Nanobody substitutions against a Flavobacteriales monooxygenase

The target is antibiotic biosynthesis monooxygenase from a Flavobacteriales bacterium.

Target sequence: MFAKTPKPPYFTVVFTSQRTRVEEGYTEMNDSLWNDAQKLGGFLGSESLRNEDGFGVTVLYFKDMETIQEWSKYQKHLRTKEMGKRKWYEGYRVRIGKVEREYGMG

Starting nanobody, numbered sequentially rather than by an antibody scheme: QVQLVESGGGLVQSGDSLRLSCTASGRTESIFLMGWYRQAPGKRRELVADITIGGSASYADSVKGRFTISRDNTKDTVYLQMNSLKPEDTAVYYCNAFDAEDLTLYWGKGTQVTVSS

Predicted structure:
């Protein structure tokens, strides 16, 4: 389940969030937001986990900032159609980074 | 709401140097990455070099060893030092900046660099 990223450099978007109790519509919104990133030519993979209390982390990997901007335009469209993310999230943080080195096991 | 102003382009001969600069103004606090792209006639716009706010630079293979990007965070300005210019470097050079808060790339108007043999 590790993302198969190429040799650095590349970029990350880290989305951490706390869910509300509202489940209606969430799976469809979430699939549109994260899984549709896979259709972008510069998407390099993702890793995601959410605990039972509703706190979650999603890490997306992108080749370049143009790909992140393309993804974000889709995200903005979804936000316009929904009454904002307050329905599904109590809070969230978005962090943008550049990966300069990686190493691992397994 | 970021505006980018480039300067330093011009006509030079093969082997010459030029230094481009680009200053960002407006809401610049969350700019993560600044850089230079270029577009020659009939070609797609391509990355030349970029640099993060922390100073991590990347270069296209075609310019490695000849071009150096640097950044002055106190002036919100990025520089591209272009040495050993070749006719193949002829293009419009565009500055860009990526704002991490709105996830948007902002672009300058471009500056022409022409390298004659």
């Amino acid at each position: 389940m590790f993302a198969k990223t190429p040799k650095p450099p590349y970029f990350t978007v880290v989305f951490t969030s706390q869910r509300t109790r509202v489940e209606e519509g969430y799976t469809e919104m979430n699939d549109s937001l994260w899984n549709d990133a896979q259709k972008l030519g510069g998407f390099l993979g993702s890793e995601s986990l959410r605990n039972e209390d509703g706190f979650g982390v999603t890490v997306l990997y992108f080749k370049d900032m143009e790909t992140i901007q393309e993804w974000s335009k889709y995200q903005k469209h979804l936000r316009t159609k929904e009454m904002g993310k307050r329905k599904w999230y109590e809070g969230y943080r978005v962090r943008i980074g550049k990966v300069e080195r990686e190493y691992g096991m397994g | 709401q970021v505006q980018l102003v480039e300067s330093g382009g011009g006509l030079v001969q093969s082997g010459d140097s030029l230094r481009l600069s680009c200053t960002a103004s407006g809401r610049t606090e969350s700019i993560f990455l600044m850089g230079w792209y270029r577009q020659a006639p009939g070609k797609r716009r391509e990355l030349v070099a970029d640099i993060t706010i922390g100073g991590s630079a990347s270069y296209a293979d075609s310019v490695k060893g000849r071009f150096t990007i640097s950044r002055d965070n106190t002036k919100d300005t990025v520089y591209l030092q272009m040495n050993s210019l070749k006719p193949e470097d002829t293009a419009v050079y565009y500055c860009n900046a990526f704002d991490a808060e709105d996830l948007t790339l902002y672009w300058g108007k471009g500056t022409q660099v022409t390298v004659s043999s």

Every structure and outcome here is computed rather than measured, with each effect drawn from comparing predicted interfaces.

1. Is L to F at position 33 of the binder predicted to be harmful or helpful to the complex? Very harmful. In the starting design, this CDR1 leucine rests against the target's helix residue M65. With phenylalanine, the nanobody can no longer be placed reliably. The rigid ring may fit poorly here, but there are no new contacts to confirm that. The starting design remains the running best.

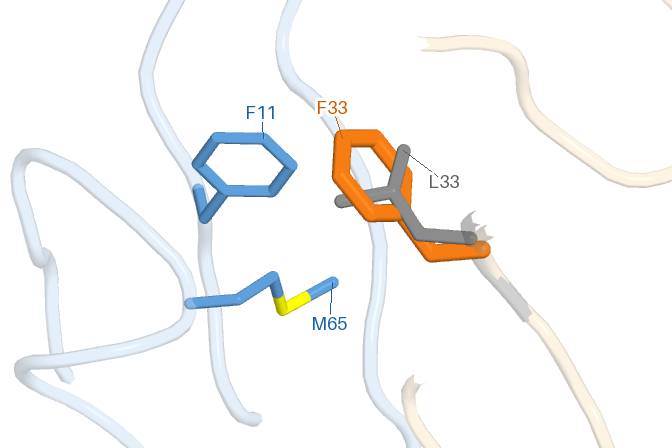
L to F at position 33 beside target F11 and M65, with the old side chain gray, the new one orange and target residues blue. Here and below, any dashes link polar atoms that lie close in one sampled model; the discussion ignores those that don't recur across predictions.

2. Does L to M at position 103 push the predicted affinity up or down? Up, and this becomes the running best. The CDR3 leucine touches target S72 and I96, and its backbone hydrogen-bonds to S72. Methionine keeps both packing partners and reaches V94 too, although the hydrogen bond goes, as does the packing of binder A100 against I96. A longer, flexible side chain probably settles better into this largely nonpolar patch.

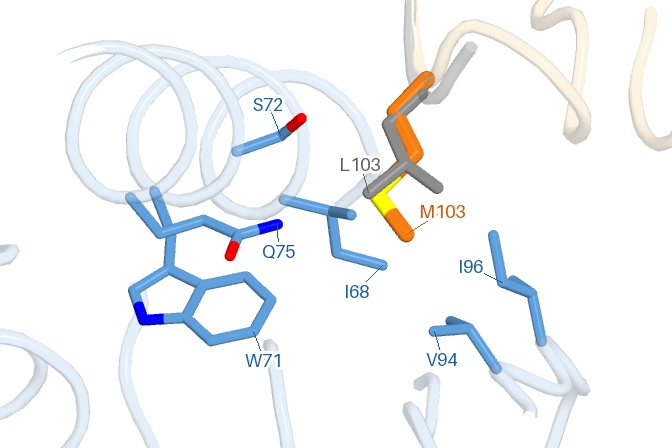
L to M at position 103, with target S72, V94, I96 and their neighbors.

3. Would S to Q at position 56, together with F to V at position 98, help or hurt the modelled interaction? Hurt, badly, so neither stays. S56 in CDR2 hydrogen-bonds to target K98 and E100, while the binder's F98 in CDR3 lies against target M65, I68 and I96. The variant has no dependable binding position. Glutamine may be too long for those bonds, or valine too small to replace the ring.

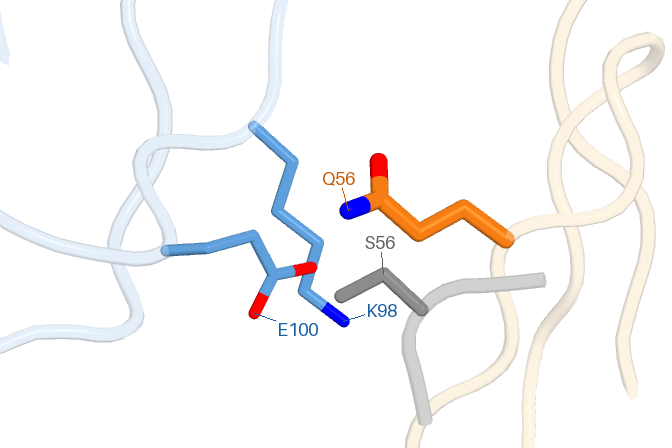
S to Q at position 56, with target K98 and E100.

4. Do L to I at position 33, T to A at position 52 and S to V at position 58 make a better or a worse predicted binder? A far worse one, and the running best stands. Binder L33 now touches target F11 as well as M65, T52 leans on target K98, and S58 hydrogen-bonds to that lysine. With the substitutions, the docking becomes uncertain. Valine cannot supply serine's bond and alanine offers less surface than threonine, but we cannot separate the three effects.

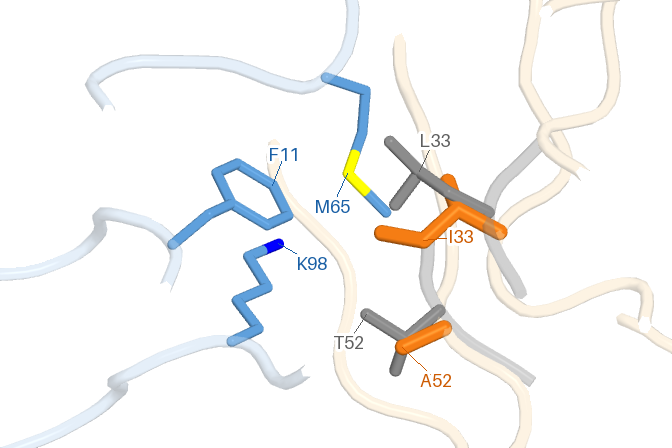
L to I at position 33 and T to A at position 52, with target F11, M65 and K98.

5. What is your call on F to Y at position 98: keep, cut or indifferent? Cut; predicted binding worsens sharply. The binder's phenylalanine sits among target M65, I68 and I96, all hydrophobic. Tyrosine adds just a hydroxyl, yet no trustworthy complex emerges. A plausible reading is that this snug, oily site has neither room nor a partner for a polar group.

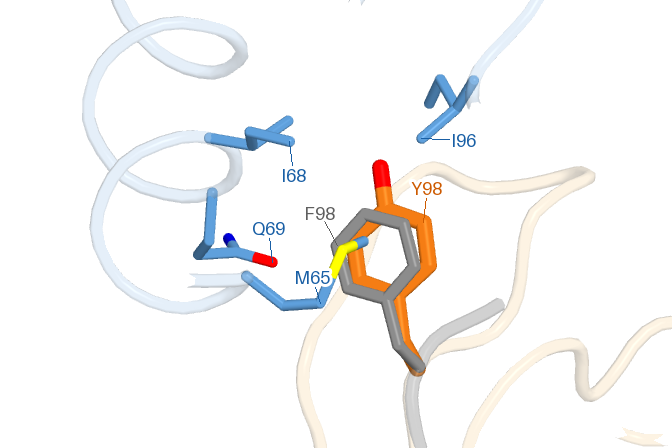
F to Y at position 98, with target M65, I68, Q69 and I96.

6. Are L to Y at position 33 and T to L at position 104 expected to be harmful or helpful? Helpful, and both join the running best. Tyrosine covers the same target residues as leucine, F11 and M65. In CDR3, T104 only grazes the target's helix residue Q69, whereas leucine packs against it, and binder F98 now meets Q69 as well. Either substitution could account for the gain. The contacts do not tell us why tyrosine is accepted where phenylalanine was not, and the surrounding sequence has changed since step 1.

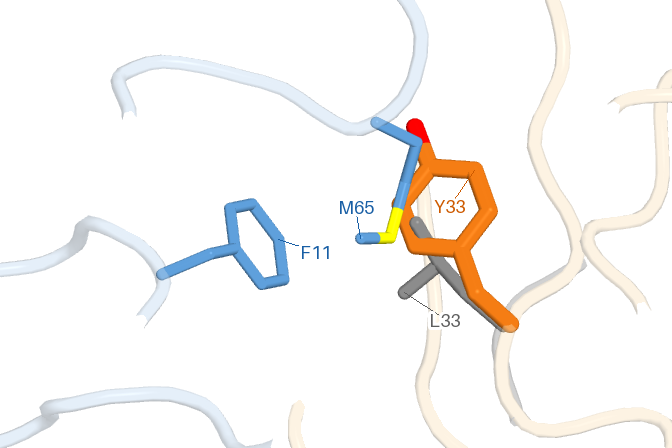
L to Y at position 33, with target F11 and M65.

7. Which way does F to L at position 32 move the computed affinity, up or down? Far down, so phenylalanine stays. This CDR1 ring spans the target's strand residues F11, I96 and G97 and the helix residue M65. With leucine, the prediction settles on no clear arrangement. Hydrophobicity alone seems insufficient: a broad, flat ring can probably lie over the backbone that glycine leaves exposed in a way leucine cannot.

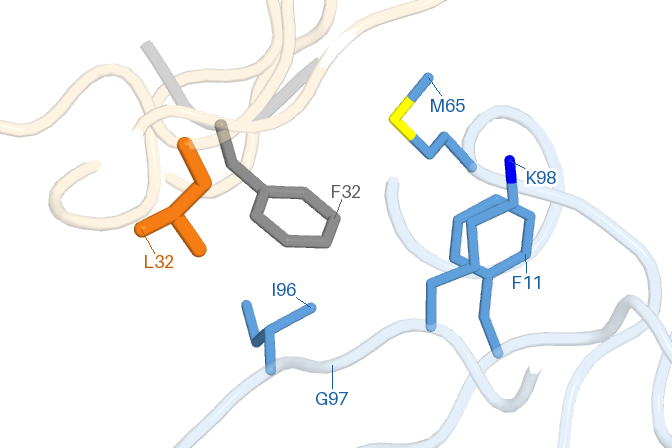
F to L at position 32, with target F11, M65, I96, G97 and K98.

8. Would F to L at position 98, paired with L to T at position 104, help or hurt predicted binding? Hurt, by a wide margin, and both are dropped. Binder F98 reaches target M65, I68, Q69 and I96, and L104 adds packing on Q69. The variant cannot be docked with confidence. Since threonine at 104 was compatible with a complex earlier, the lost ring is the likelier cause, though this step does not isolate it.

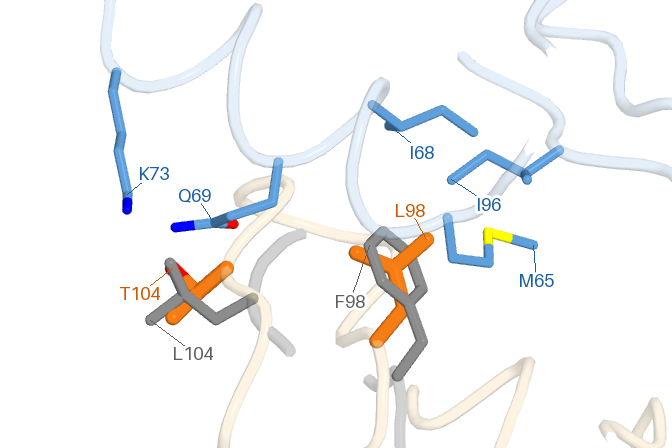
F to L at position 98 and L to T at position 104, with target M65, I68, Q69, K73 and I96.

9. Do I to V at position 53, A to S at position 100 and L to V at position 104 yield a better or a worse binder in the prediction? A better one, and all three enter the running best. Position 53 in CDR2 has no lasting contact with the target in either form. Position 100 in CDR3 only skims target I96, before and after, and valine at 104 touches Q69 less than leucine did. The contacts do not explain this gain.

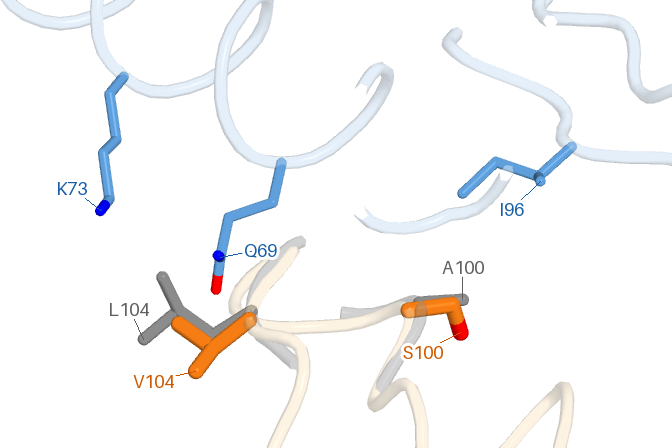
L to V at position 104 and A to S at position 100, with target Q69, K73 and I96.

10. Should S to G at position 56 be kept, cut or met with indifference? Cut; modelled binding worsens. Glycine preserves the backbone hydrogen bond to target K98, but gives up serine's packing on that lysine and its side-chain bonds to K98 and E100. Binder D50 gains a salt bridge to K98, which apparently does not make up the loss. The small hydroxyl seems well suited to this pair of charged residues.

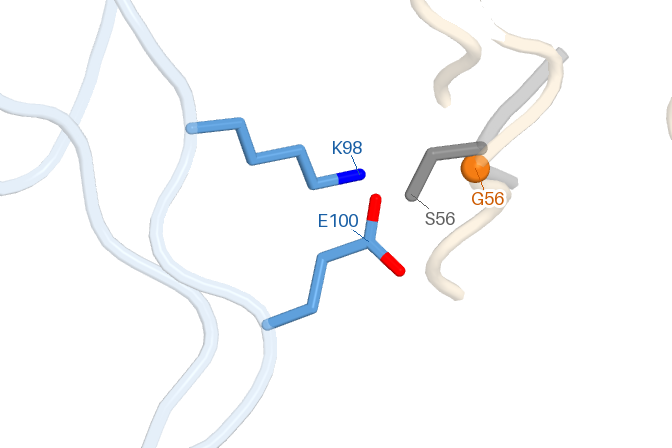
S to G at position 56, with target K98 and E100.

11. Is S to W at position 58 harmful or helpful to the computed complex? Strongly harmful, and the running best is unchanged. This CDR2 serine hydrogen-bonds to target K98. With tryptophan, no credible binding position is found. The substitution removes the hydroxyl and brings in the largest side chain, so a lost bond, crowding or both may be responsible.

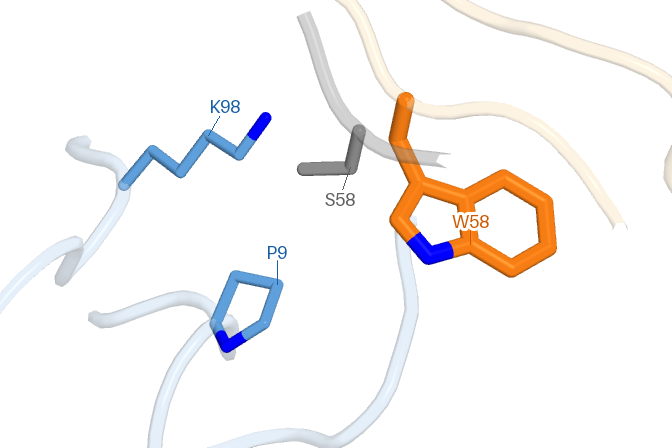
S to W at position 58, with target P9 and K98.

12. Do Y to L at position 33, S to I at position 56 and M to L at position 103 send the expected affinity up or down? Steeply down, and none is retained. Binder Y33 covers target F11 and M65, M103 lies against S72 and I96, and S56 bonds to K98 and E100. The variant's placement is unresolved. Both leucines were present in the starting complex, so suspicion falls on isoleucine, whose side chain cannot hydrogen-bond, although the reversions may contribute.

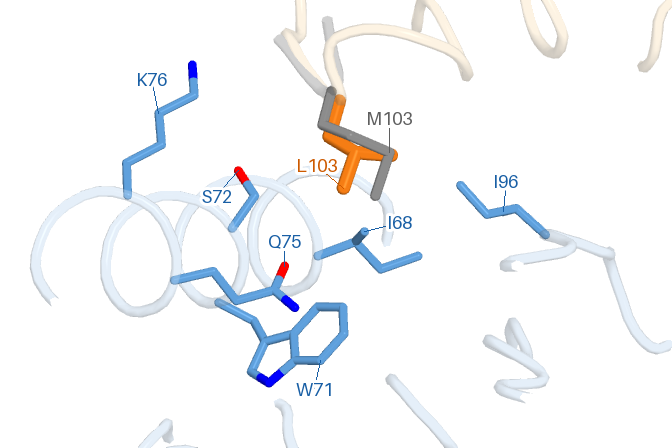
M to L at position 103, with target S72, I96 and surrounding residues.

13. Would D to E at position 50, along with V to W at position 104, help or hurt the predicted interaction? Hurt, greatly, so the running best holds. D50 in CDR2 brushes target F11 and K98, while glutamate brushes only F11. Tryptophan packs against target Q69 and K73, where valine hardly reached Q69. The contacts do not account for so large a fall, but they show that touching more of the target need not improve a design.

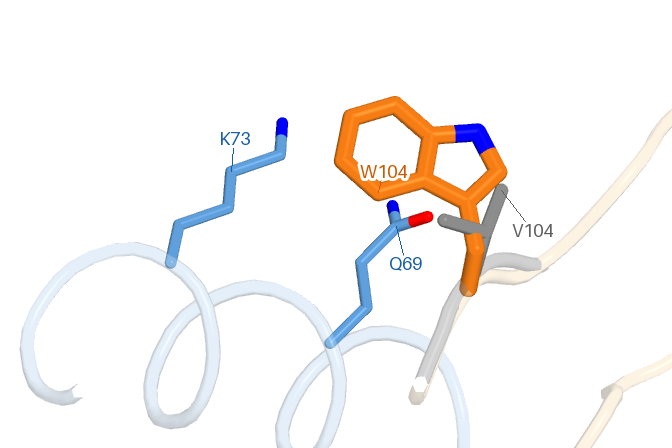
V to W at position 104, with target Q69 and K73.

14. Do Y to L at position 33, S to T at position 58 and L to S at position 105 give a better or a worse modelled binder? A much worse one, which is set aside. L105 in CDR3 rests on target M65 and E66, with its backbone hydrogen-bonded to Q69; Y33 also covers M65, and S58 bonds to K98. No convincing complex remains. Serine at 105 removes nonpolar surface facing the helix, and threonine's methyl may crowd position 58, but the blame cannot be assigned.

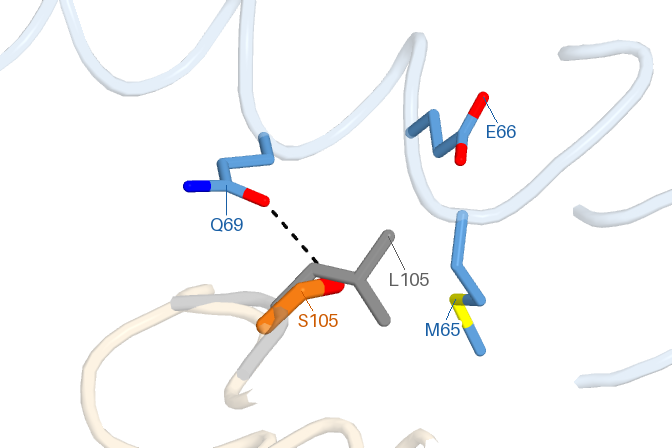
L to S at position 105, with target M65, E66 and Q69.

15. What about S to Y at position 58 with V to S at position 104: keep, cut or indifferent? Cut; computed binding worsens greatly. Binder S58 bonds to target K98, whereas V104 makes only glancing contact with Q69. The variant's docking is unreliable. Tyrosine has a hydroxyl, but holds it much farther from the backbone. That suggests position 58 needs a short side chain, though the substitution at 104 could matter too.

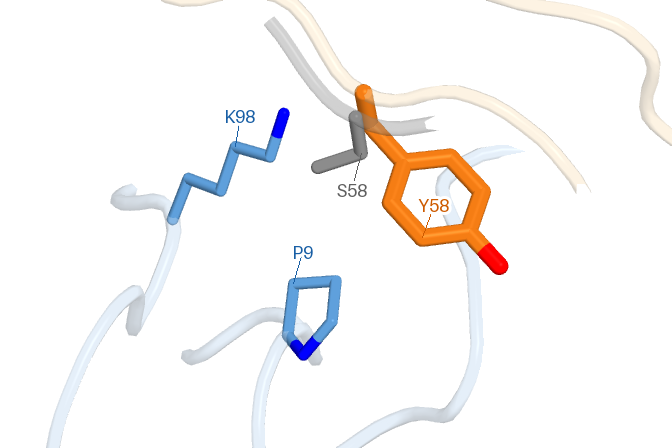
S to Y at position 58, with target P9 and K98.

16. Are D to W at position 50, S to Y at position 56 and M to S at position 103 predicted to be harmful or helpful? Severely harmful, and none is adopted. Binder D50 lightly touches target F11 and K98, S56 bonds to K98 and E100, and M103 covers S72 and I96. The variant finds no well-defined position on the target. Large rings may crowd the lysine, while serine strips away nonpolar surface at 103; any of the three could be responsible.

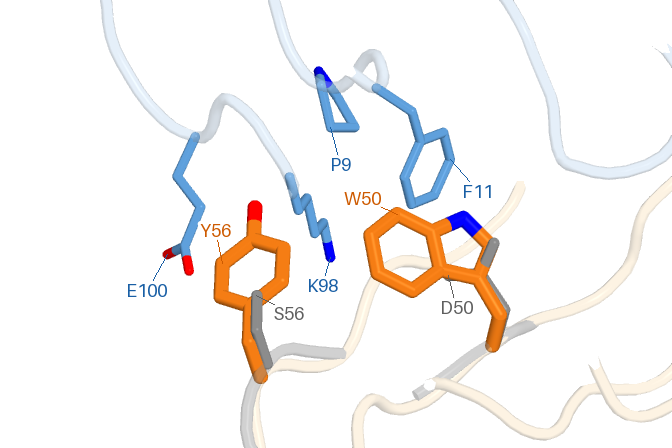
S to Y at position 56 and D to W at position 50, laid onto the earlier design's pose, with target P9, F11, K98 and E100.

The best design overall is the one from step 9. It differs from the start by Y33, V53, S100, M103 and V104, and is predicted to bind far better, with a confidently modelled interface.

Final sequence: QVQLVESGGGLVQSGDSLRLSCTASGRTESIFYMGWYRQAPGKRRELVADITVGGSASYADSVKGRFTISRDNTKDTVYLQMNSLKPEDTAVYYCNAFDSEDMVLYWGKGTQVTVSS

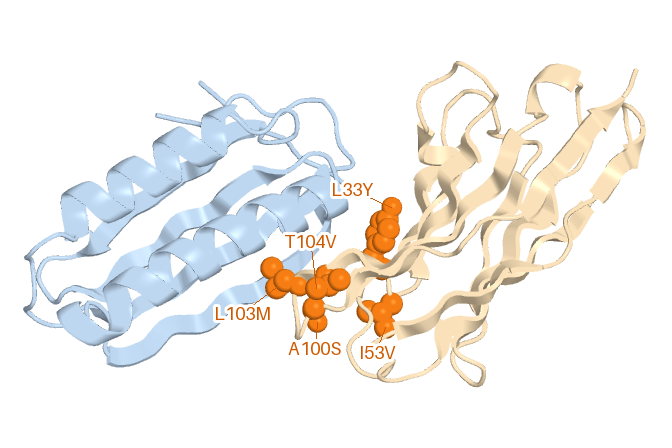
The whole final complex, with the target pale blue, the binder pale orange and side chains that differ from the start as orange spheres.

So what does this target want? The predictions favor hydrophobic cover over target F11, M65, I68 and I96. Binder F32 and F98 supply much of it, and both are best left as phenylalanine: leucine at 32 and tyrosine at 98 each fare far worse on their own. Methionine is preferred to leucine at 103, against target S72 and I96. Y33 on F11 and M65, and L105 along the helix, complete the cover, although neither is tested alone.

Around target K98 and E100, the predictions favor small hydroxyl side chains, with serine at binder positions 56 and 58 and T52 resting against the lysine. Every variant that replaces either serine fares worse. Binder positions 53, 100 and 104 touch the target little or not at all, and their substitutions help as a group for reasons the contacts leave open. The predictions argue against adding bulk beside target K98, removing the hydroxyls that bond to it, and shrinking or adding polarity to the two central phenylalanines.